The target is a HIT family protein from Streptomyces coryli.

Target sequence: MTACVFCSIAAGHTPAEIVREWPDALAIRPRSGGVNAGHLLVLPRTHVQDAGDNLEVTAAVMRRAAELLAEHPAANLITSKGAEATQTVYHLHVHVVPRQADDGLPLPWTPQHAARNGA

Starting antibody Fv, with heavy (H:) and light (L:) chains each numbered sequentially: VH: EVQLVESGAEVKKPGSSVKVSCMASGGTFSDDIISWVRQAPGQGLEWMGGIIPLSGYTNYAQKFQGRVTITADASTSTVYMELSSLRSEDTAVYYCAREDWDIVGDHLIVYMSVWGQGTTVTVSS VL: QSALTQPASLSGSPGQSITISCSGSSSDVGRGVPFSWYQQHPGKAPKLIIYDNTKRPSGVSDRLSGSKSGTTASLTISGLQAEDEADYYCSSAPSLLNTVFGGGTKLTVL

In silico complex, binder last:
Amino acid sequence: MTACVFCSIAAGHTPAEIVREWPDALAIRPRSGGVNAGHLLVLPRTHVQDAGDNLEVTAAVMRRAAELLAEHPAANLITSKGAEATQTVYHLHVHVVPRQADDGLPLPWTPQHAARNGA
Amino acid sequence: EVQLVESGAEVKKPGSSVKVSCMASGGTFSDDIISWVRQAPGQGLEWMGGIIPLSGYTNYAQKFQGRVTITADASTSTVYMELSSLRSEDTAVYYCAREDWDIVGDHLIVYMSVWGQGTTVTVSS
Amino acid sequence: QSALTQPASLSGSPGQSITISCSGSSSDVGRGVPFSWYQQHPGKAPKLIIYDNTKRPSGVSDRLSGSKSGTTASLTISGLQAEDEADYYCSSAPSLLNTVFGGGTKLTVL
């Protein structure tokens, strides 16, 4: 048993809204709905700290995240490594964020493009 | 709405043990995560440890490791904190609190949303 | 000494605004680890007033606001009232079952 919230969820020991299950991963909904209605977190059942920690685990998780991505006409996959990239849960998770026109969700280049295009 | 009701005040002698109960109501006990926080007279809040009742997982502050035991009984929706080898310094109010959490963006938020009324434990010779 | 540092006491007059600081190290309250604040009146249990740096639970006055800059959190109380006289604790929790409290600030309303 660990204090890792994602390990506990994967073991069925901490309650969560599980949207999809695979033998090697699960998809959960953030408890407060995330950044939008379709926002999901895809995480491996195996505890690894981030996408650079174990490349085979990362490949499996990214395959599952891509399955969810494919269900949307537009979406982003986002994962972070380290505190400078805002990570505070050191168990790999991949955000699947569906996108629509004018949804107000910035990416790193959003301010740059807005400034150049006068938007 | 989750509520936490603690057992009544205790007067104990040095070297003995105390077991304080914390009964949860108004929610689903298997969803709860319960921490114990104490406060000596005129002092601040001190986290002691806690439990995830669904799994039985516990974690304790290093200061209390070896003296504190936290357990859960799902049939009564109750968490227990037992502190052994009591000393006069253990005179305090002992709170249970429901620990809540979420994933917001890339970070975990953890906070104590609901508190018990507190149990006064007095250790005197 | 606590890993979260608060002033031991502060005072203000009715109607004023006051800010309570809470400073931590980068390892305990590093980037992305949010703060919570608790209010405790004498003889009462603590009450959550701020979580996730800035959010208020239902029923907490909008006179209370939280902010964070780097590893320093701030609680601001505007329009001080007698009922705001209490002890205030910041806290941070990098994981489940791993909460750290500040030493507390006694706020007096004169």

All structures and effects described here come from computational prediction, and real binding may differ.

The first variant combines D to Y at position H:102 with L to F at position H:108, both in CDR-H3. The predicted verdict is a loss. H:D102 hydrogen-bonds to the backbone of target R31 and S32 and to the S32 side chain, while H:L108 makes a backbone hydrogen bond to target T88. With the two aromatic residues, the binder cannot be placed reliably. Losing the compact, polar aspartate is a plausible cause, although the phenylalanine may share the blame.

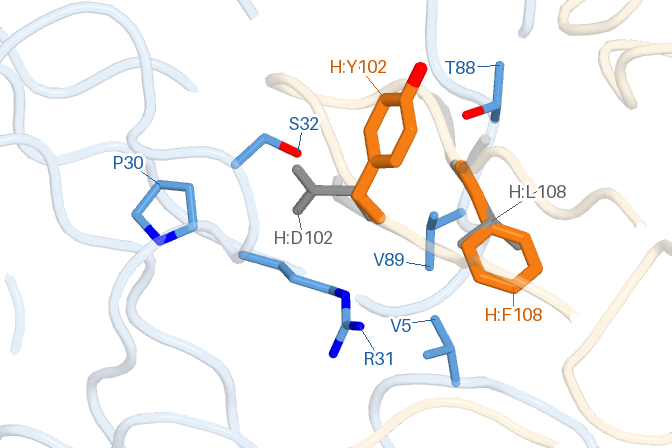
D to Y at H:102 and L to F at H:108 near target R31, S32 and T88, with old side chains gray, new ones orange and target residues blue. Dashes in these pictures mark polar contacts in a single prediction; the discussion ignores those that don't recur across predictions.

Introducing D to E at position H:31 and Y to F at position H:57 leaves predicted affinity about unchanged. In CDR-H1, H:D31 rests against target P15, whereas glutamate only grazes P15 and R31. In CDR-H2, H:Y57 lies against target M1, T2 and A3, and phenylalanine keeps only M1. These contacts appear to count for little, and the starting design is retained.

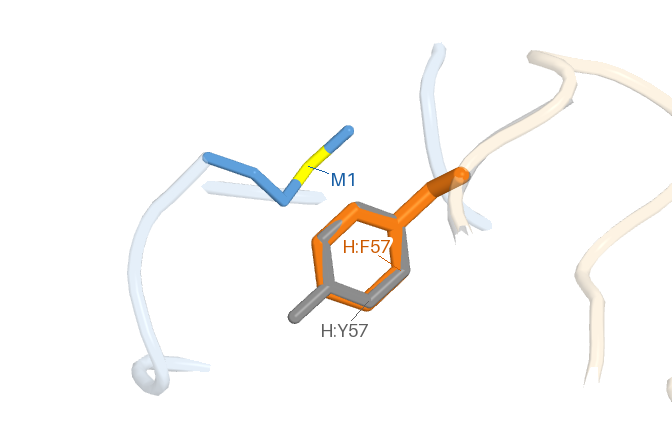
Y to F at H:57 beside target M1, with the old binder laid onto the new pose.

The variant with P to V at position H:53 and H to R at position H:107 should bind more avidly than the starting design. Neither proline nor valine at H:53, in CDR-H2, has a persistent target contact, and arginine at H:107 lies against target T88 as histidine does. The contacts therefore do not explain the gain, nor can it be assigned to one replacement. Both are carried forward.

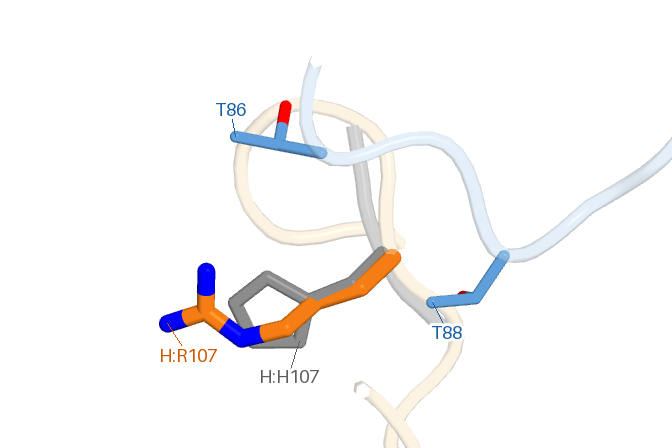
H to R at H:107, with target T86 and T88.

For T to N at position H:28, the predicted verdict is neutral. This CDR-H1 position makes no lasting contact with either small polar side chain, so the target probably has little means of distinguishing them. Threonine stays.

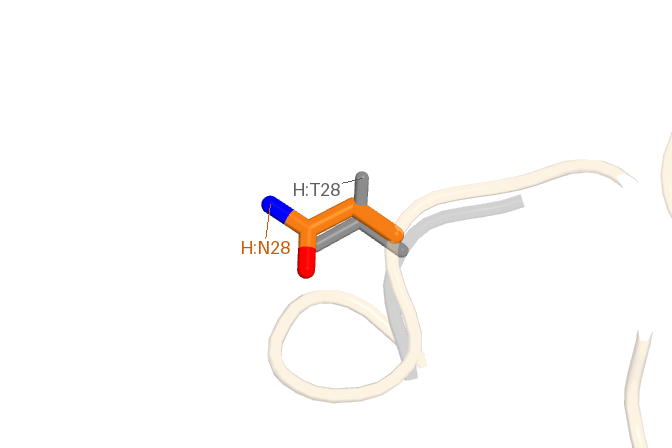
T to N at H:28, with no target residue close enough to draw.

Introducing G to F at position H:105 and L to W at position L:96 increases predicted affinity. In CDR-L3, L:L96 packs against target V5 alone. Tryptophan spreads across A3, C4, V5 and T14, hydrogen-bonds to T14 and pairs its backbone with that of A3. Its broad ring and polar NH seem well suited to this mixed surface.

In CDR-H3, phenylalanine trades the backbone hydrogen bond between H:G105 and target H95 for packing against V35. Neighbors also adjust: H:I52 replaces H:L54 against target T14, and H:W101 loses contact with I9. This variant alone cannot apportion the credit, and both replacements enter the best design so far.

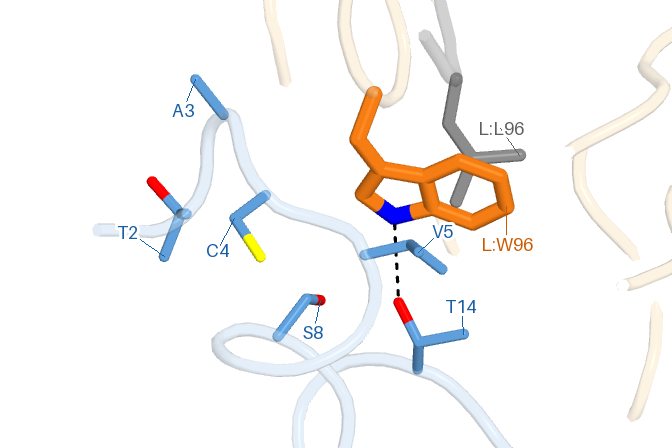
L to W at L:96, with target A3, C4, V5 and T14.

The variant with D to V at position H:31 and G to S at position L:32 should bind less avidly than the best design so far. Valine gives up a marginal contact with target P15, while serine, in CDR-L1, presses more closely on target T88 than glycine does. H:D32 gains a salt bridge to target R31 and H:R107 engages T88 more fully, but H:L54 leaves P15 and H:L108 leaves V5. The new polar contacts may not repay the lost hydrophobic packing. The pair is discarded.

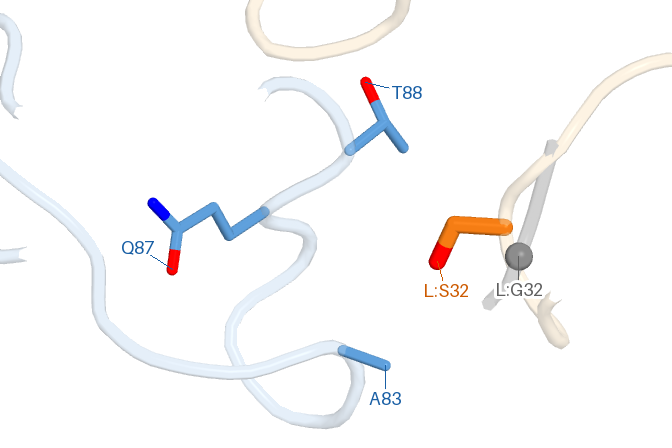
G to S at L:32, with target A83, Q87 and T88.

With E to L at position H:99, the predicted verdict is neutral. Neither residue at this CDR-H3 position touches the target consistently. Elsewhere, L:S95 gains contact with target A3, H:D106 loses contact with Q87, and H:L108 loses its backbone hydrogen bond to T88. These shifts seem to be minor or to cancel, and glutamate is kept.

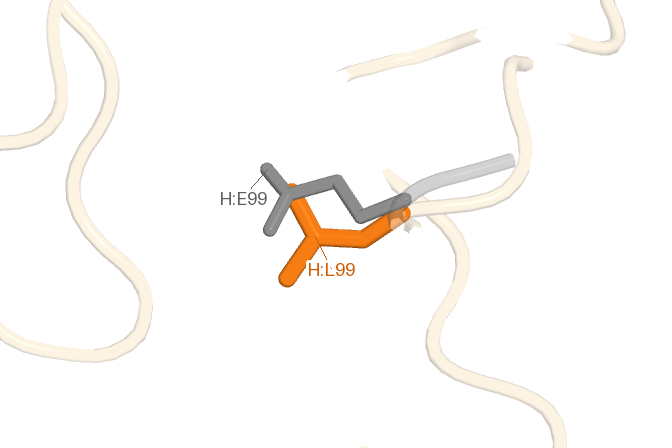
E to L at H:99, with no target residue near enough to show.

Introducing W to D at position H:101 and R to H at position H:107 sharply decreases predicted affinity, leaving no dependable model of the complex. H:W101, in CDR-H3, packs against target V5, T14 and R31 and makes a backbone hydrogen bond to R31, whereas H:R107 only brushes T88. Since the starting design accommodates histidine at H:107, suspicion falls mainly on removing the tryptophan. Aspartate could in principle pair with R31, but it cannot cover the same nonpolar surface. Neither replacement is kept.

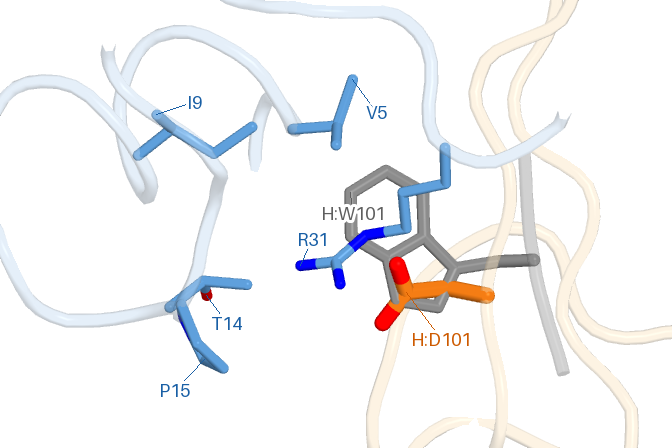
W to D at H:101, with target V5, I9, T14 and R31.

The variant with S to I at position H:55 and F to M at position H:105 should bind far less avidly than the best design so far. H:S55, in CDR-H2, sits against target H13 and hydrogen-bonds to its backbone, and H:F105 packs against target V35. After the replacements, no convincing binding arrangement emerges. Isoleucine adds bulk and lacks the serine hydroxyl, which could account for the loss, but an effect of methionine cannot be excluded. Both are set aside.

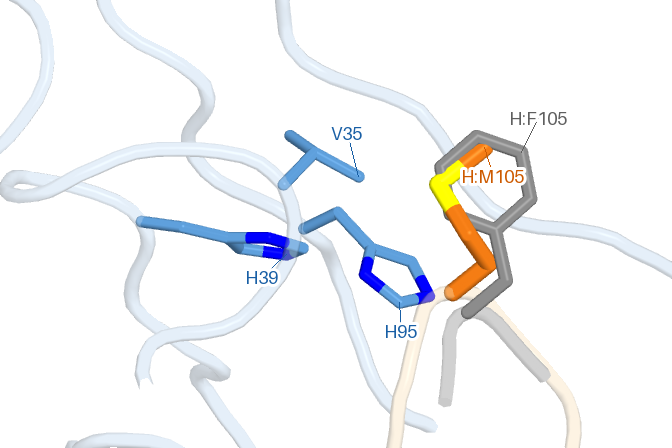
F to M at H:105, with target V35, H39 and H95.

For W to L at position L:96 alone, the predicted verdict is a large loss. This reversal removes the ring that spans target A3, C4, V5 and T14 and hydrogen-bonds to T14, and the binder's placement becomes uncertain. The single replacement shows that this design depends on tryptophan, which stays. Leucine does support a modelled complex in the earlier designs with H:G105, suggesting that H:F105 is no help here.

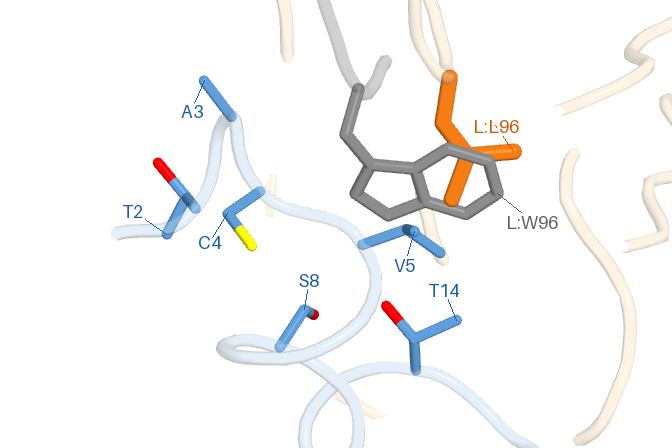
W to L at L:96, with target A3, C4, V5 and T14.

Introducing L to P at position H:108 and G to L at position L:32 decreases predicted affinity. H:L108 packs against target V5 and makes a backbone hydrogen bond to T88. Proline, which has no backbone NH, makes neither contact and meets V89 instead. Leucine at L:32 reaches target A83, T86 and T88, and H:R107 gains packing and a backbone hydrogen bond with T88. As with serine at L:32, added contact here accompanies a loss, perhaps because H:108 again leaves V5. Neither replacement is tested alone, and both are dropped.

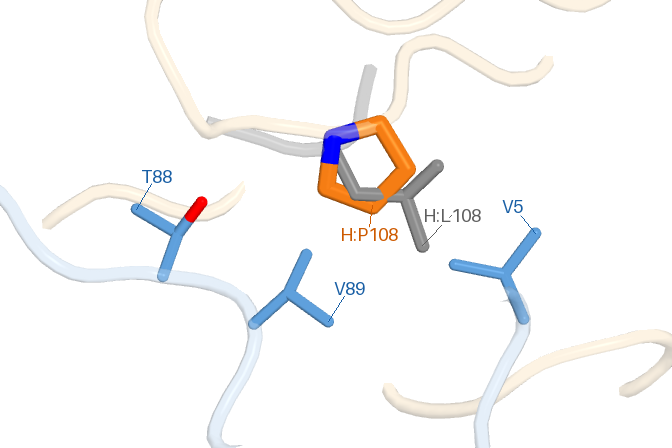
L to P at H:108, with target V5, T88 and V89.

The variant with Y to I at position H:57 and R to K at position H:107 should bind about as well as the best design so far. Isoleucine keeps the tyrosine's contact with target H13 but loses its packing and hydrogen bond with T2. Lysine, like arginine, is positive and only skims target T88. Together with the earlier phenylalanine variant, this suggests that H:57 needs neither a hydroxyl nor a ring. The design stays as it is.

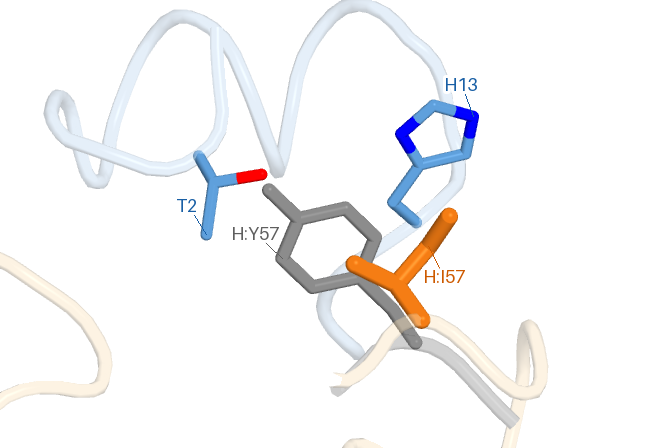
Y to I at H:57, with target T2 and H13.

For F to G at position H:105, the predicted verdict is a gain. Packing against target V35 disappears, glycine only just reaches H95, and H:D106 loses contact with Q87. Since contacts are lost, the benefit may lie in loop shape: glycine allows backbone conformations that phenylalanine disfavors. The result also separates the earlier pair, showing that its predicted gain comes from L:W96. Glycine is carried forward.

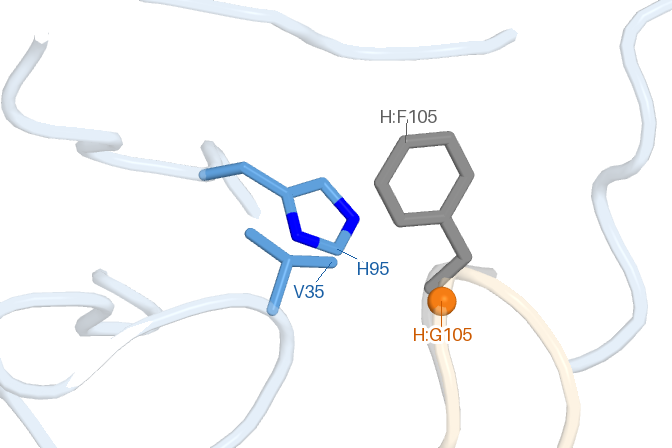
F to G at H:105, with target V35 and H95.

Introducing S to D at position L:95 leaves predicted affinity essentially unchanged. Both residues at this CDR-L3 position rest against target A3, whose methyl side chain offers no partner for the added negative charge. Serine is retained.

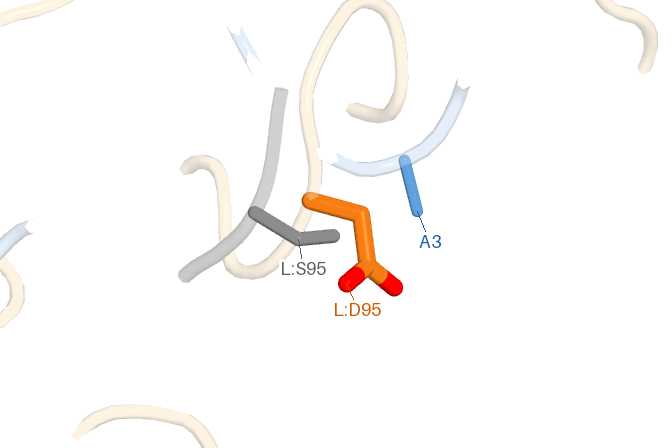
S to D at L:95, beside target A3.

The variant with S to R at position H:30 should bind much as the best design so far does. Even the long, charged arginine finds no stable target contact from this CDR-H1 position, and serine has none to lose. The replacement is not adopted.

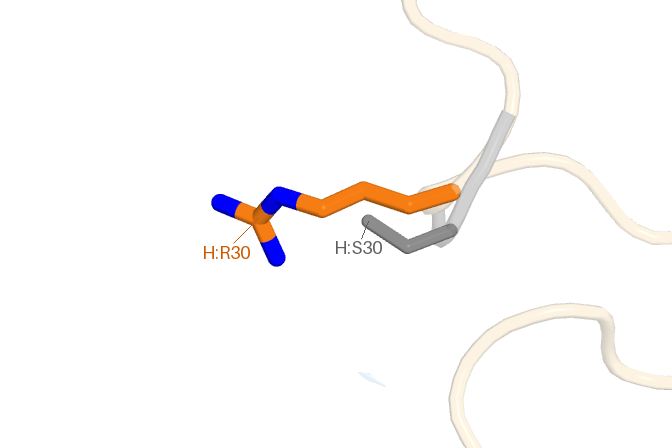
S to R at H:30, with no target residue within drawing range.

For T to A at position H:58 with V to Y at position L:33, the predicted verdict is a loss. Neither residue at H:58, in CDR-H2, holds a target contact, and tyrosine at L:33, in CDR-L1, merely grazes target T88 as valine does. The contacts offer no explanation, though either replacement might disturb the support of its loop. Both are rejected.

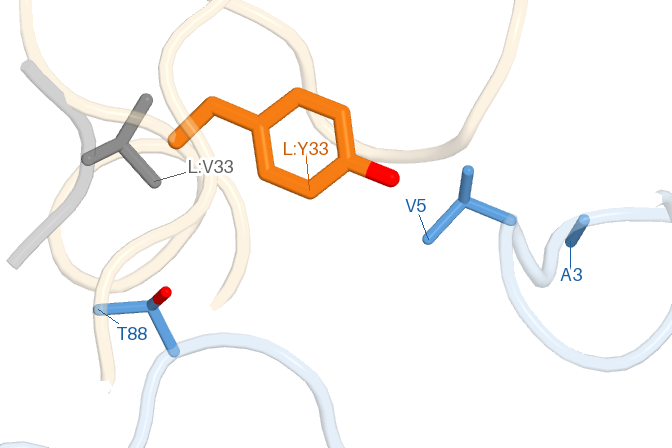
V to Y at L:33, with target A3, V5 and T88.

Introducing G to I at position L:30 has no clear effect on predicted affinity. Neither residue at this CDR-L1 position engages the target steadily. The neighboring L:R31 gains a salt bridge to target E84, but such a pairing may yield little if it is exposed to competing water. Glycine stays.

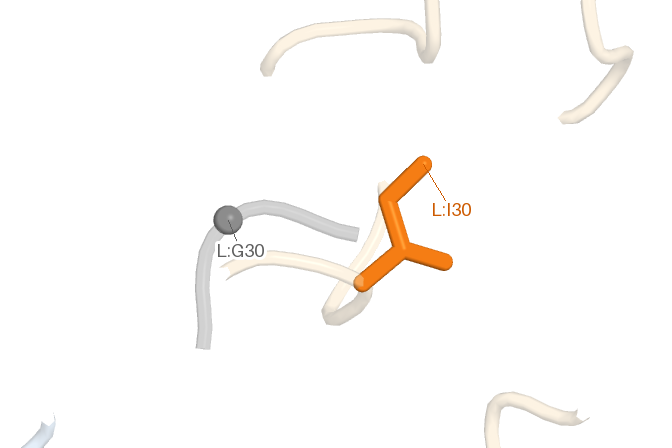
G to I at L:30, with the old binder laid onto the new pose and no target residue close enough to draw.

The best design overall carries P to V at position H:53, H to R at position H:107 and L to W at position L:96. It is predicted to bind far better than the starting design, although confidence in its modelled interface is only moderate.

Final sequence: VH: EVQLVESGAEVKKPGSSVKVSCMASGGTFSDDIISWVRQAPGQGLEWMGGIIVLSGYTNYAQKFQGRVTITADASTSTVYMELSSLRSEDTAVYYCAREDWDIVGDRLIVYMSVWGQGTTVTVSS VL: QSALTQPASLSGSPGQSITISCSGSSSDVGRGVPFSWYQQHPGKAPKLIIYDNTKRPSGVSDRLSGSKSGTTASLTISGLQAEDEADYYCSSAPSWLNTVFGGGTKLTVL

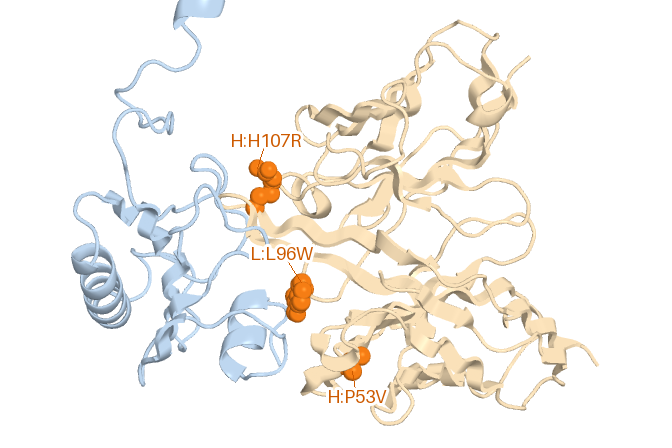
The whole final complex, with the target pale blue, the binder pale orange and side chains that differ from the start as orange spheres.

For this target, the predictions favor large aromatic side chains around the short helix containing V5, F6 and I9. The clearest case is L:W96, which covers target A3, C4, V5 and T14. H:W101 packs against V5, I9, T14 and R31, while the aliphatic H:I103 meets F6 and L41, and H:L108 meets V5.

Small polar side chains appear to suit the surrounding sites. H:D102 hydrogen-bonds to target R31 and S32, H:S55 to the backbone of H13, and H:D106 to S80, T86, H93 and H95. The backbones of H:D106 and H:L108 also bond to target T88. Support for H:I103 and H:D106 comes only from their modelled contacts, since neither is varied. Glycine is preferred to phenylalanine at H:105, and H:V53 and H:R107 are favored as a pair.

The predictions argue against shrinking the tryptophan at L:96 and, less certainly because the replacements are paired, against shrinking H:W101, putting bulk at H:55, H:102 or L:32, or displacing H:L108. The replacements tried at H:28, H:30, H:57, H:99, L:30 and L:95 offer little. Above all, the predictions favor broad packing around target V5 with the nearby hydrogen bonds preserved, and extra contacts elsewhere are no assurance of a gain.